Q: A glutamate on a helix of the target, flanked by leucines, sits where two of this nanobody's loops meet. The target is the addiction module toxin RelE from Actinomycetota: MSRLEAKFTASFGSDLKRMAKRKNRNLVELEKVLELVLENSQKSLNELRQRHRMHTLSGKWAGRKECHVANMGDWLLIWSTDERFAYFERTGTHDELFR

The starting nanobody is: EVQLVESGGGVVQPGGSLRLSCAASGFSIGSFYVYWYRQAAGIERELIASIGLLGIINYVDSVKGRFTISRDNSENTMYLQMNSLRAEDTGLYYCAKGGAIYDGDSDSYRPYVDVWGQGTLVTVSS

The two are predicted to dock like this:
């Protein structure tokens, strides 16, 4: 597997602005997770599974991945991938993303 | 084709200022880590400033407070504003595109570079 290039949706941009208002240090944790997704190696994907509880969503979110950004707090990241790109779609609390 | 082209280098007196530009083509500058490195004669290239994927900026201590990295995604260009220049800032300045290898076990980053620019020379002398 090869490293992916990032793409960000408009919704992710809006979510990011909202999360940034809460604390600047939180964005460092999000960036760490984005880099694990982009590395797209067996090691980085295992870390996403073990430390960030990555899993595949179903239903209306079919084909997307979700993980927890940090060990504590309610902060999620939702994305999808193809052969070349990771599409970062949403980030925020469970209520913000799922109601 | 992926390219980075630096400009804005020159000769300046100690205490002076220069603004370097790095025009990117073949990729979106906001989709990668972007870096400034410098190299003095006879020394390895030194990372001096970075912008990450979310706009998080880092500097090496020797330039902190004097240099400012920025980027303009609409112009696909990165900049380095250098103020209060010193003789030890003399060198070849490179912009670079790449990423960071993060290891969650050690909670640390290592930068890596995909593409280097050609470099622009900065000379600080009386």
């Amino acid at each position: 597997m090869s490293r992916l290039e990032a793409k960000f949706t408009a919704s992710f941009g809006s979510d990011l602005k909202r999360m940034a208002k809460r604390k600047n240090r939180n964005l460092v944790e999000l960036e760490k997770v984005l880099e694990l997704v982009l590395e797209n190696s067996q090691k980085s994907l295992n870390e996403l599974r073990q430390r960030h509880r990555m899993h595949t969503l179903s239903g209306k979110w079919a084909g997307r991945k979700e993980c927890h950004v940090a060990n504590m707090g309610d902060w999620l990241l939702i994305w999808s991938t193809d052969e070349r790109f990771a599409y970062f779609e949403r980030t925020g609390t469970h209520d913000e993303l799922f109601r | 084709e992926v390219q980075l082209v630096e400009s804005g280098g020159g000769v300046v007196q100690p205490g002076g200022s220069l603004r370097l530009s790095c025009a990117a083509s073949g990729f979106s500058i906001g989709s990668f880590y972007v870096y400034w490195y410098r190299q003095a004669a006879g020394i390895e290239r030194e990372l001096i400033a970075s912008i990450g994927l979310l706009g998080i900026i880092n500097y090496v201590d020797s330039v902190k407070g004097r240099f400012t990295i920025s980027r303009d995604n609409s112009e696909n260009t990165m900049y380095l504003q250098m103020n209060s220049l010193r003789a030890e800032d003399t060198g070849l300045y490179y912009c670079a595109k790449g990423g960071a290898i993060y290891d969650g076990d050690s909670d640390s980053y290592r930068p890596y570079v995909d593409v280097w620019g050609q470099g622009t020379l900065v000379t600080v002398s009386s």

How are its mutants judged?

A: Each is compared with the parent, the best design so far. Structures are predicted and outcomes are computed from their interfaces, so nothing is measured. Numbering is sequential along each chain, making that glutamate target E31.

Q: What does L54F do in CDR2?

A: Binder L54 nestles against target L16, L30, E31 and L34, and its backbone hydrogen-bonds to E31. Phenylalanine is predicted to impair binding. No reliable pose emerges, but the ring may be too bulky for this leucine-lined patch.

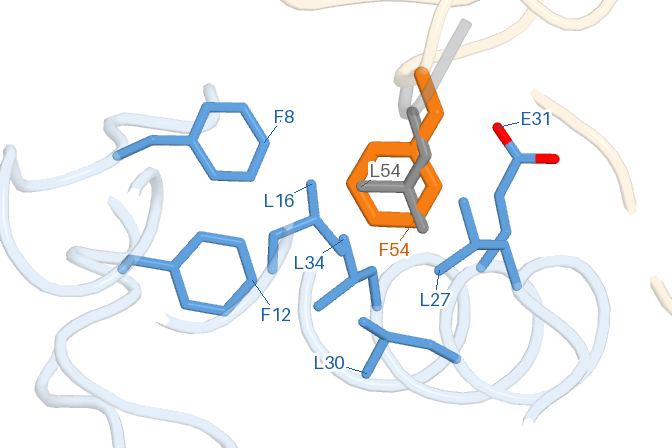
L54F near target L16, L30, E31 and L34, with the old side chain gray, the new one orange and target residues blue. Here and below, any dashes link polar atoms that lie close in one sampled model; a bond that most other predictions lack is treated as absent in the text.

Q: And F32Y with G99Y?

A: In CDR1, F32 rests on target E5, while G99 in CDR3 has no steady partner. The pair is predicted to improve binding and is carried forward. Y32 adds a hydrogen bond to target E5 and Y99 lies against target R3, although Y112 stops packing there and CDR3 loses its bonds to target R51. Either tyrosine could be responsible.

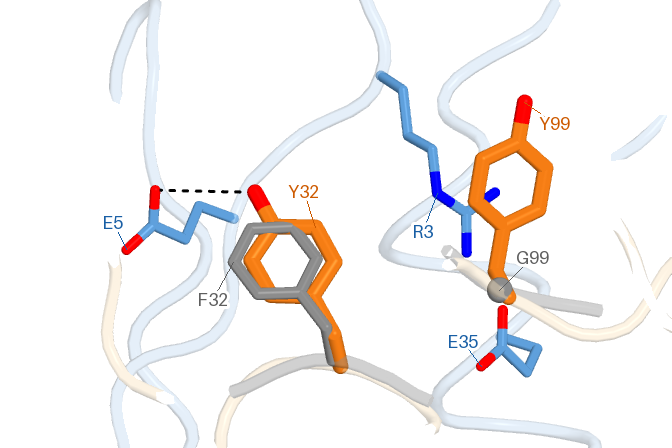
F32Y and G99Y beside target R3, E5 and E35.

Q: What about S31W with G52R?

A: Binder S31 touches target A6 and hydrogen-bonds to its backbone; G52 only grazes target E31. Together the mutations are predicted to impair binding. W31 meets target F8 and R52 forms a salt bridge with target E31, but the A6 bond and L54's backbone bond disappear, perhaps outweighing those gains.

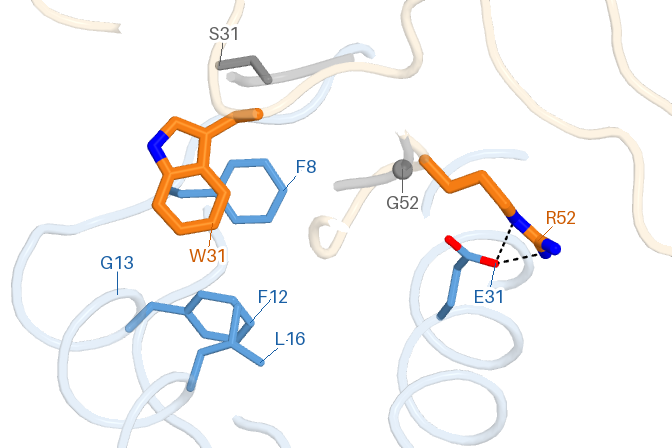
S31W and G52R near target F8 and E31, with the old binder laid onto the new pose.

Q: How does L53Y fare?

A: Binder L53 lies against target L34 and E35, with a backbone hydrogen bond to E31. Tyrosine here is predicted to impair binding. It hydrogen-bonds to target E35 and reaches L38, while binder Y33 loses its packing on E35, suggesting that the larger ring disturbs a neighbour.

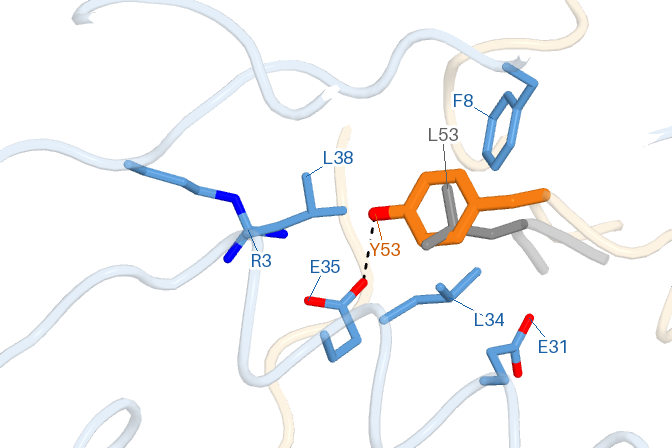
L53Y among target E31, L34, E35 and L38.

Q: What happens with G52S?

A: The glycine hardly reaches target E31, and serine is predicted to leave binding about the same, so the parent stays. S52 hydrogen-bonds to that glutamate while binder S31 loses its packing on target A6, possibly an even trade.

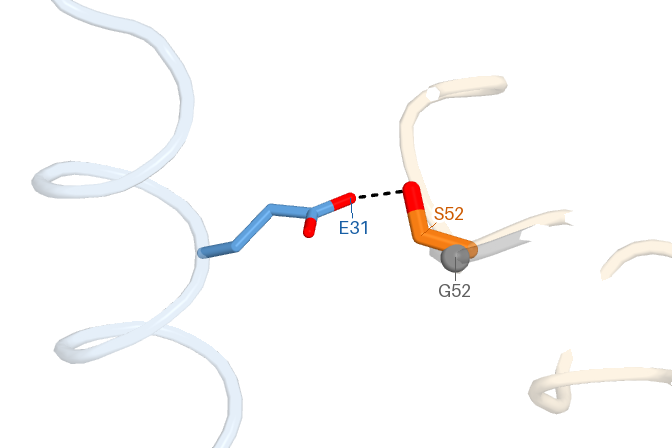
G52S beside target E31.

Q: And G30W together with I56N?

A: G30 in CDR1 brushes target F8, and I56 in CDR2 covers target L27, V28 and E31. This mutant is predicted to impair binding severely and has no dependable pose. Polar asparagine may suit that greasy patch poorly, or tryptophan may crowd CDR1.

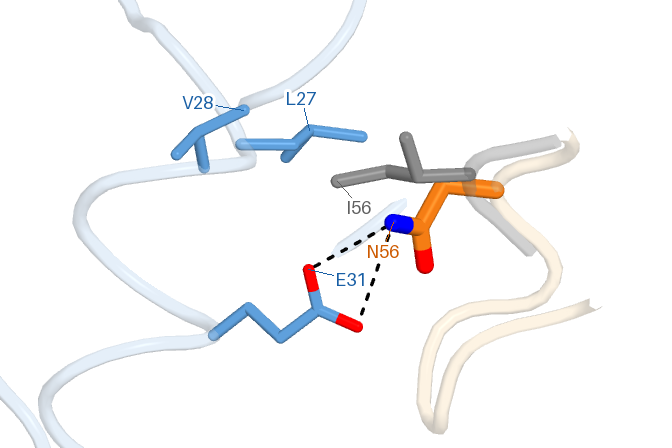
I56N near target L27, V28 and E31.

Q: What comes of G52H with L53K?

A: Binder G52 skims target E31, while L53 bonds to it through the backbone and touches target L34 and E35. A large impairment of binding is predicted. The pose is uncertain, so crowding by histidine and an unwelcome charge near target leucines are only possibilities.

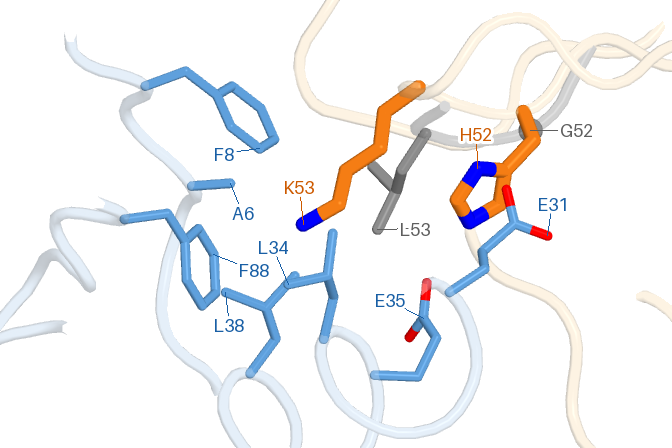
G52H and L53K near target F8, E31, L34 and E35, laid onto the parent's pose.

Q: What does A100G do in CDR3?

A: The alanine makes only glancing contact with target E35. Removing its methyl group is predicted to improve binding, and this mutant becomes the parent. G100 stays marginal, but binder Y102 gains packing on target L36, D103 a salt bridge to target K43, and G104 a backbone bond to target R51. S31's packing and L54's backbone bond are lost. Glycine's flexibility may let the loop settle differently.

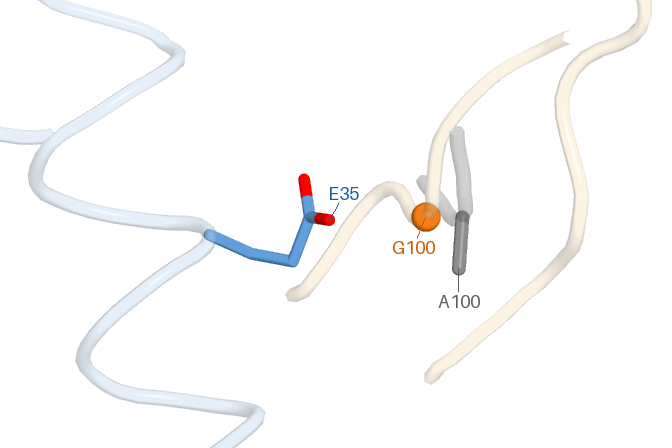
A100G beside target E35.

Q: How about S31Y with G104E?

A: Binder S31 hydrogen-bonds to the backbone of target A6, and G104's backbone bonds to target E47 and R51. These mutations are predicted to impair binding greatly. Y31 exchanges its bond for contact with target F8, E104 finds no steady partner, and binder D105 loses its salt bridge to target R51. Either position may need a small residue.

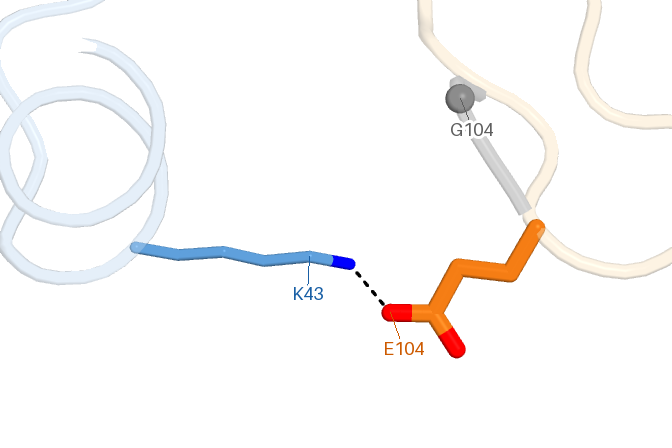
G104E near target K43, with the old binder laid onto the new pose.

Q: And Y112K?

A: In this parent, Y112 of CDR3 has no lasting target contact. Predicted binding is essentially unchanged, and the mutation is not kept. Lysine also finds no partner, which probably explains the tolerance.

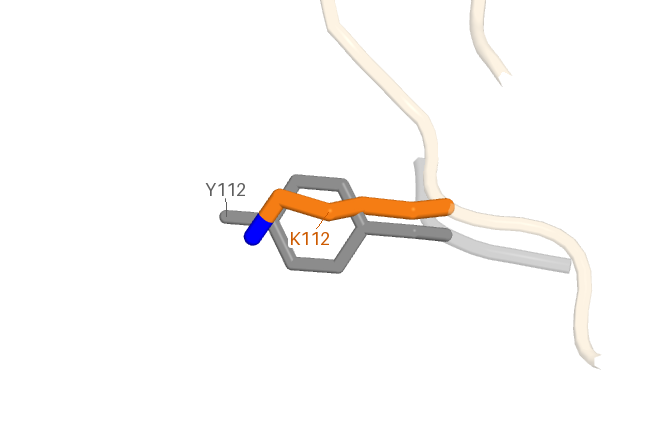
Y112K, with no target residue close enough to draw.

Q: What is the effect of Y102P?

A: Binder Y102 leans on target K32 and L36. Proline is predicted to impair binding. It touches target K32 and E35, but the salt bridges from binder D103 to target K43 and from binder D107 to target K32 vanish. Its constrained backbone may reshape CDR3.

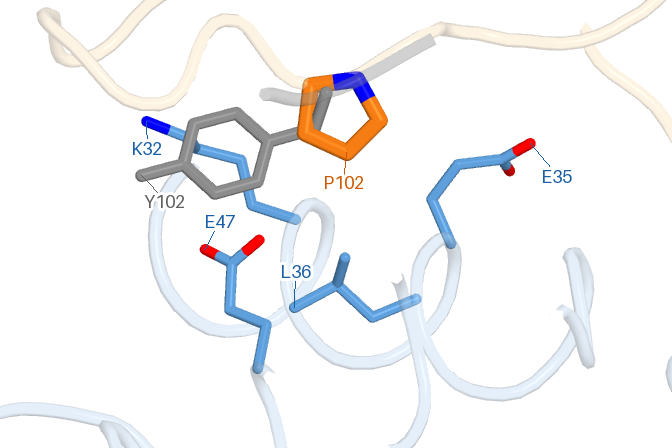
Y102P near target K32, E35 and L36.

Q: What about Y99K with Y102F?

A: Binder Y99 contacts target R3, and Y102 contacts target K32 and L36. Binding is predicted to hold about level, so the parent stands. K99 forms a salt bridge with target E39 and F102 sits on target V28 and K32, while binder Y32's hydrogen bond and D103's salt bridge go. Gains and losses may cancel.

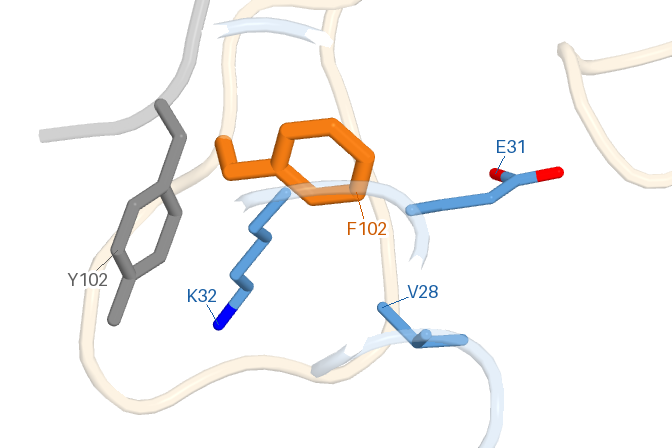
Y102F near target V28, E31 and K32, with the old binder laid onto the new pose.

Q: And S31K with Y102V?

A: Binder S31 holds the backbone of target A6, and Y102 lies along target K32 and L36. The combination is predicted to impair binding sharply. No trustworthy pose results; losing the serine's bond, the aromatic ring or both could be the cause.

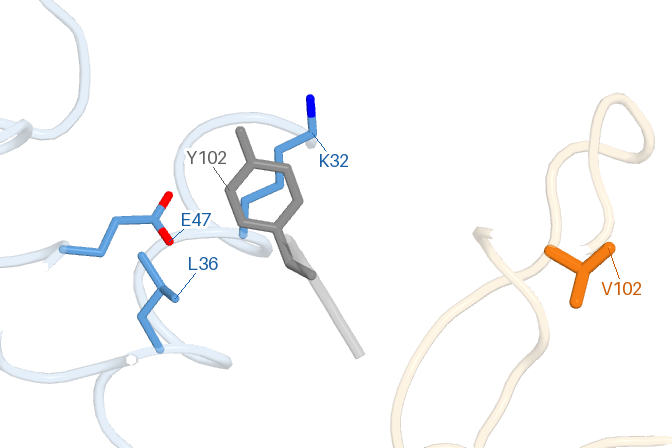
Y102V near target K32, L36 and E47, laid onto the parent's pose.

Q: How does G104K do?

A: Binder G104 uses its backbone to bond with target E47 and R51. Lysine is predicted to impair binding. It gains a salt bridge to target E47, but binder D103 and D105 both lose theirs. As perhaps with glutamate, a long side chain here seems to unsettle the loop.

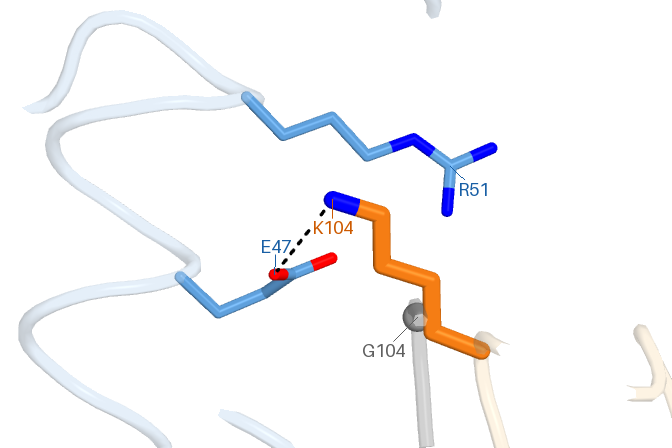
G104K beside target E47 and R51.

Q: What about D105E, next door?

A: Binder D105 forms a salt bridge with target R51. Lengthening it is predicted to make little difference to binding, and the parent is retained. E105 merely grazes target E47 and R51, so that bridge appears dispensable.

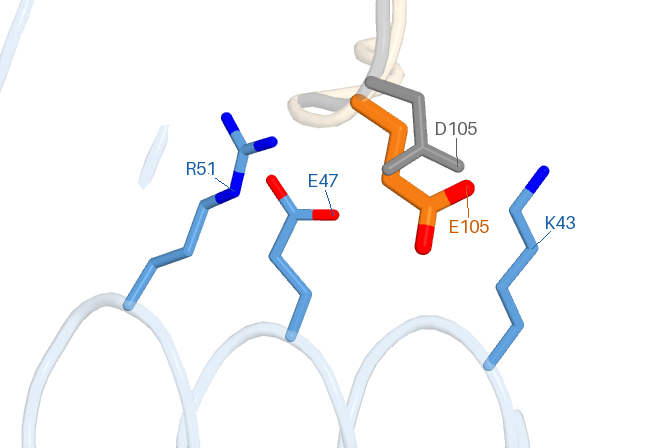
D105E near target K43, E47 and R51.

Q: And I56M with D105M?

A: Binder I56 covers target L27, V28 and E31, while D105 pairs with target R51. The two methionines are predicted to impair binding. M56 keeps the same partners, and M105 scarcely reaches the target. Since D105E sheds the bridge without evident cost, isoleucine's branched shape may matter, though removing the charge at 105 could too.

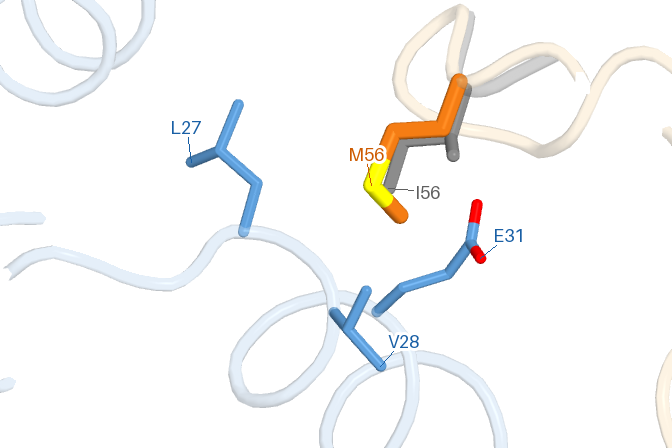
I56M against target L27, V28 and E31.

Q: What does S108Y do?

A: S108 in CDR3 has no steady target contact. Tyrosine is predicted to improve binding greatly and joins the parent. Y108 has no steady partner either, but binder Y102 now touches target V28 and hydrogen-bonds to target E31, and binder S106 gains a backbone bond to target K32. CDR3 gives up contacts with target L36 and K43 and a backbone bond to R51. The effect looks indirect, perhaps through loop shape.

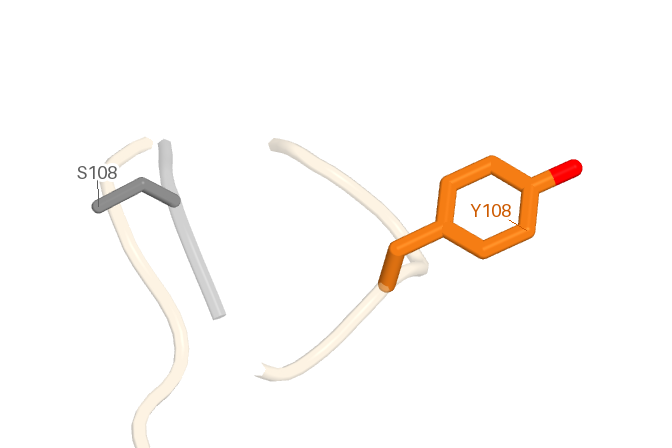
S108Y, with the old binder laid onto the new pose and no target residue close enough to draw.

Q: How about I56K?

A: Binder I56 now rests on target L27 and V28. Lysine is predicted to impair binding heavily, leaving no convincing pose. A charged group is probably a poor match for those two nonpolar side chains.

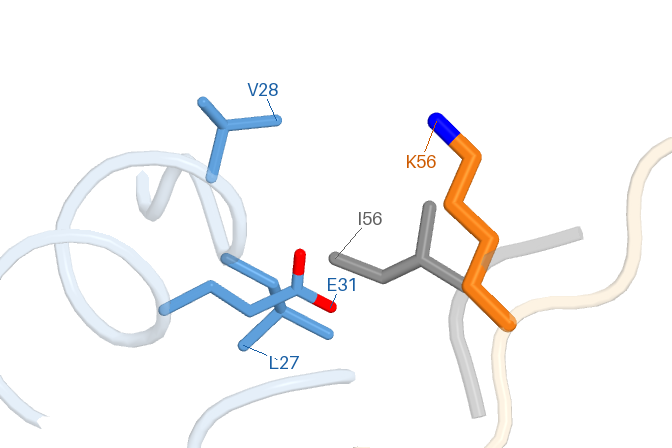
I56K near target L27, V28 and E31.

Q: And G52S with V113I?

A: Binder G52 just brushes target E31, and V113 in CDR3 lacks a steady contact. This pair is predicted to improve binding and is kept. S52 hydrogen-bonds to target E31, I113 stays unengaged, and binder D107 loses a hydrogen bond to target N26. G52S alone is neutral in an earlier parent, so the gain could reflect I113, the altered CDR3 or the combination.

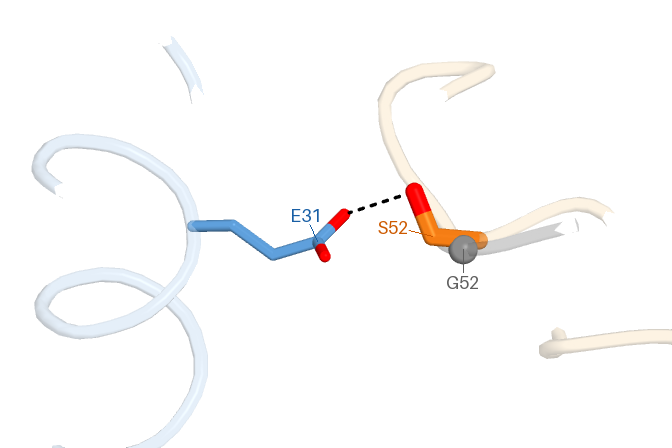
G52S next to target E31.

Q: Which design comes out best overall?

A: That one, which is predicted to improve binding greatly over the start: EVQLVESGGGVVQPGGSLRLSCAASGFSIGSYYVYWYRQAAGIERELIASISLLGIINYVDSVKGRFTISRDNSENTMYLQMNSLRAEDTGLYYCAKGYGIYDGDSDYYRPYIDVWGQGTLVTVSS

It carries F32Y, G52S, G99Y, A100G, S108Y and V113I.

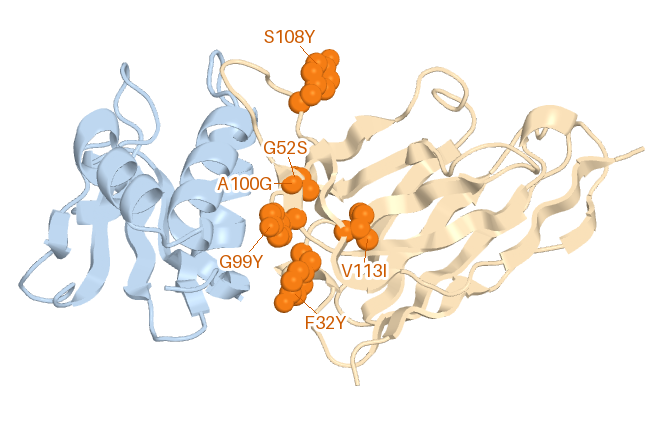
The whole final complex, with the target pale blue, the binder pale orange and side chains that differ from the start as orange spheres.

Q: What does this target want from a binder?

A: The predictions favor hydrogen bonds around target E31, supplied by binder S52, Y102 and the backbones of L53 and L54. They also favor branched aliphatic side chains in CDR2: L53 on target F8, L54 among target F12, L16, L30 and L34, and I56 on target L27 and V28.

Around that core, the preferred design has a small S31 bonding to the backbone of target A6, and tyrosines Y32, Y33 and Y99 meeting target E5, E35 and R3 respectively. In CDR3, the predictions favor glycines at 100 and 104, an aromatic ring at 102 and tyrosine at 108, even though Y108 has no steady target contact.

They argue against aromatic rings at binder 53 and 54, lysine at 56 or 104, and proline at 102. Large residues at 31 and 52 also look unfavorable, though that evidence comes only from double mutants. A new salt bridge is no assurance of better predicted binding when neighbouring contacts are lost along the way.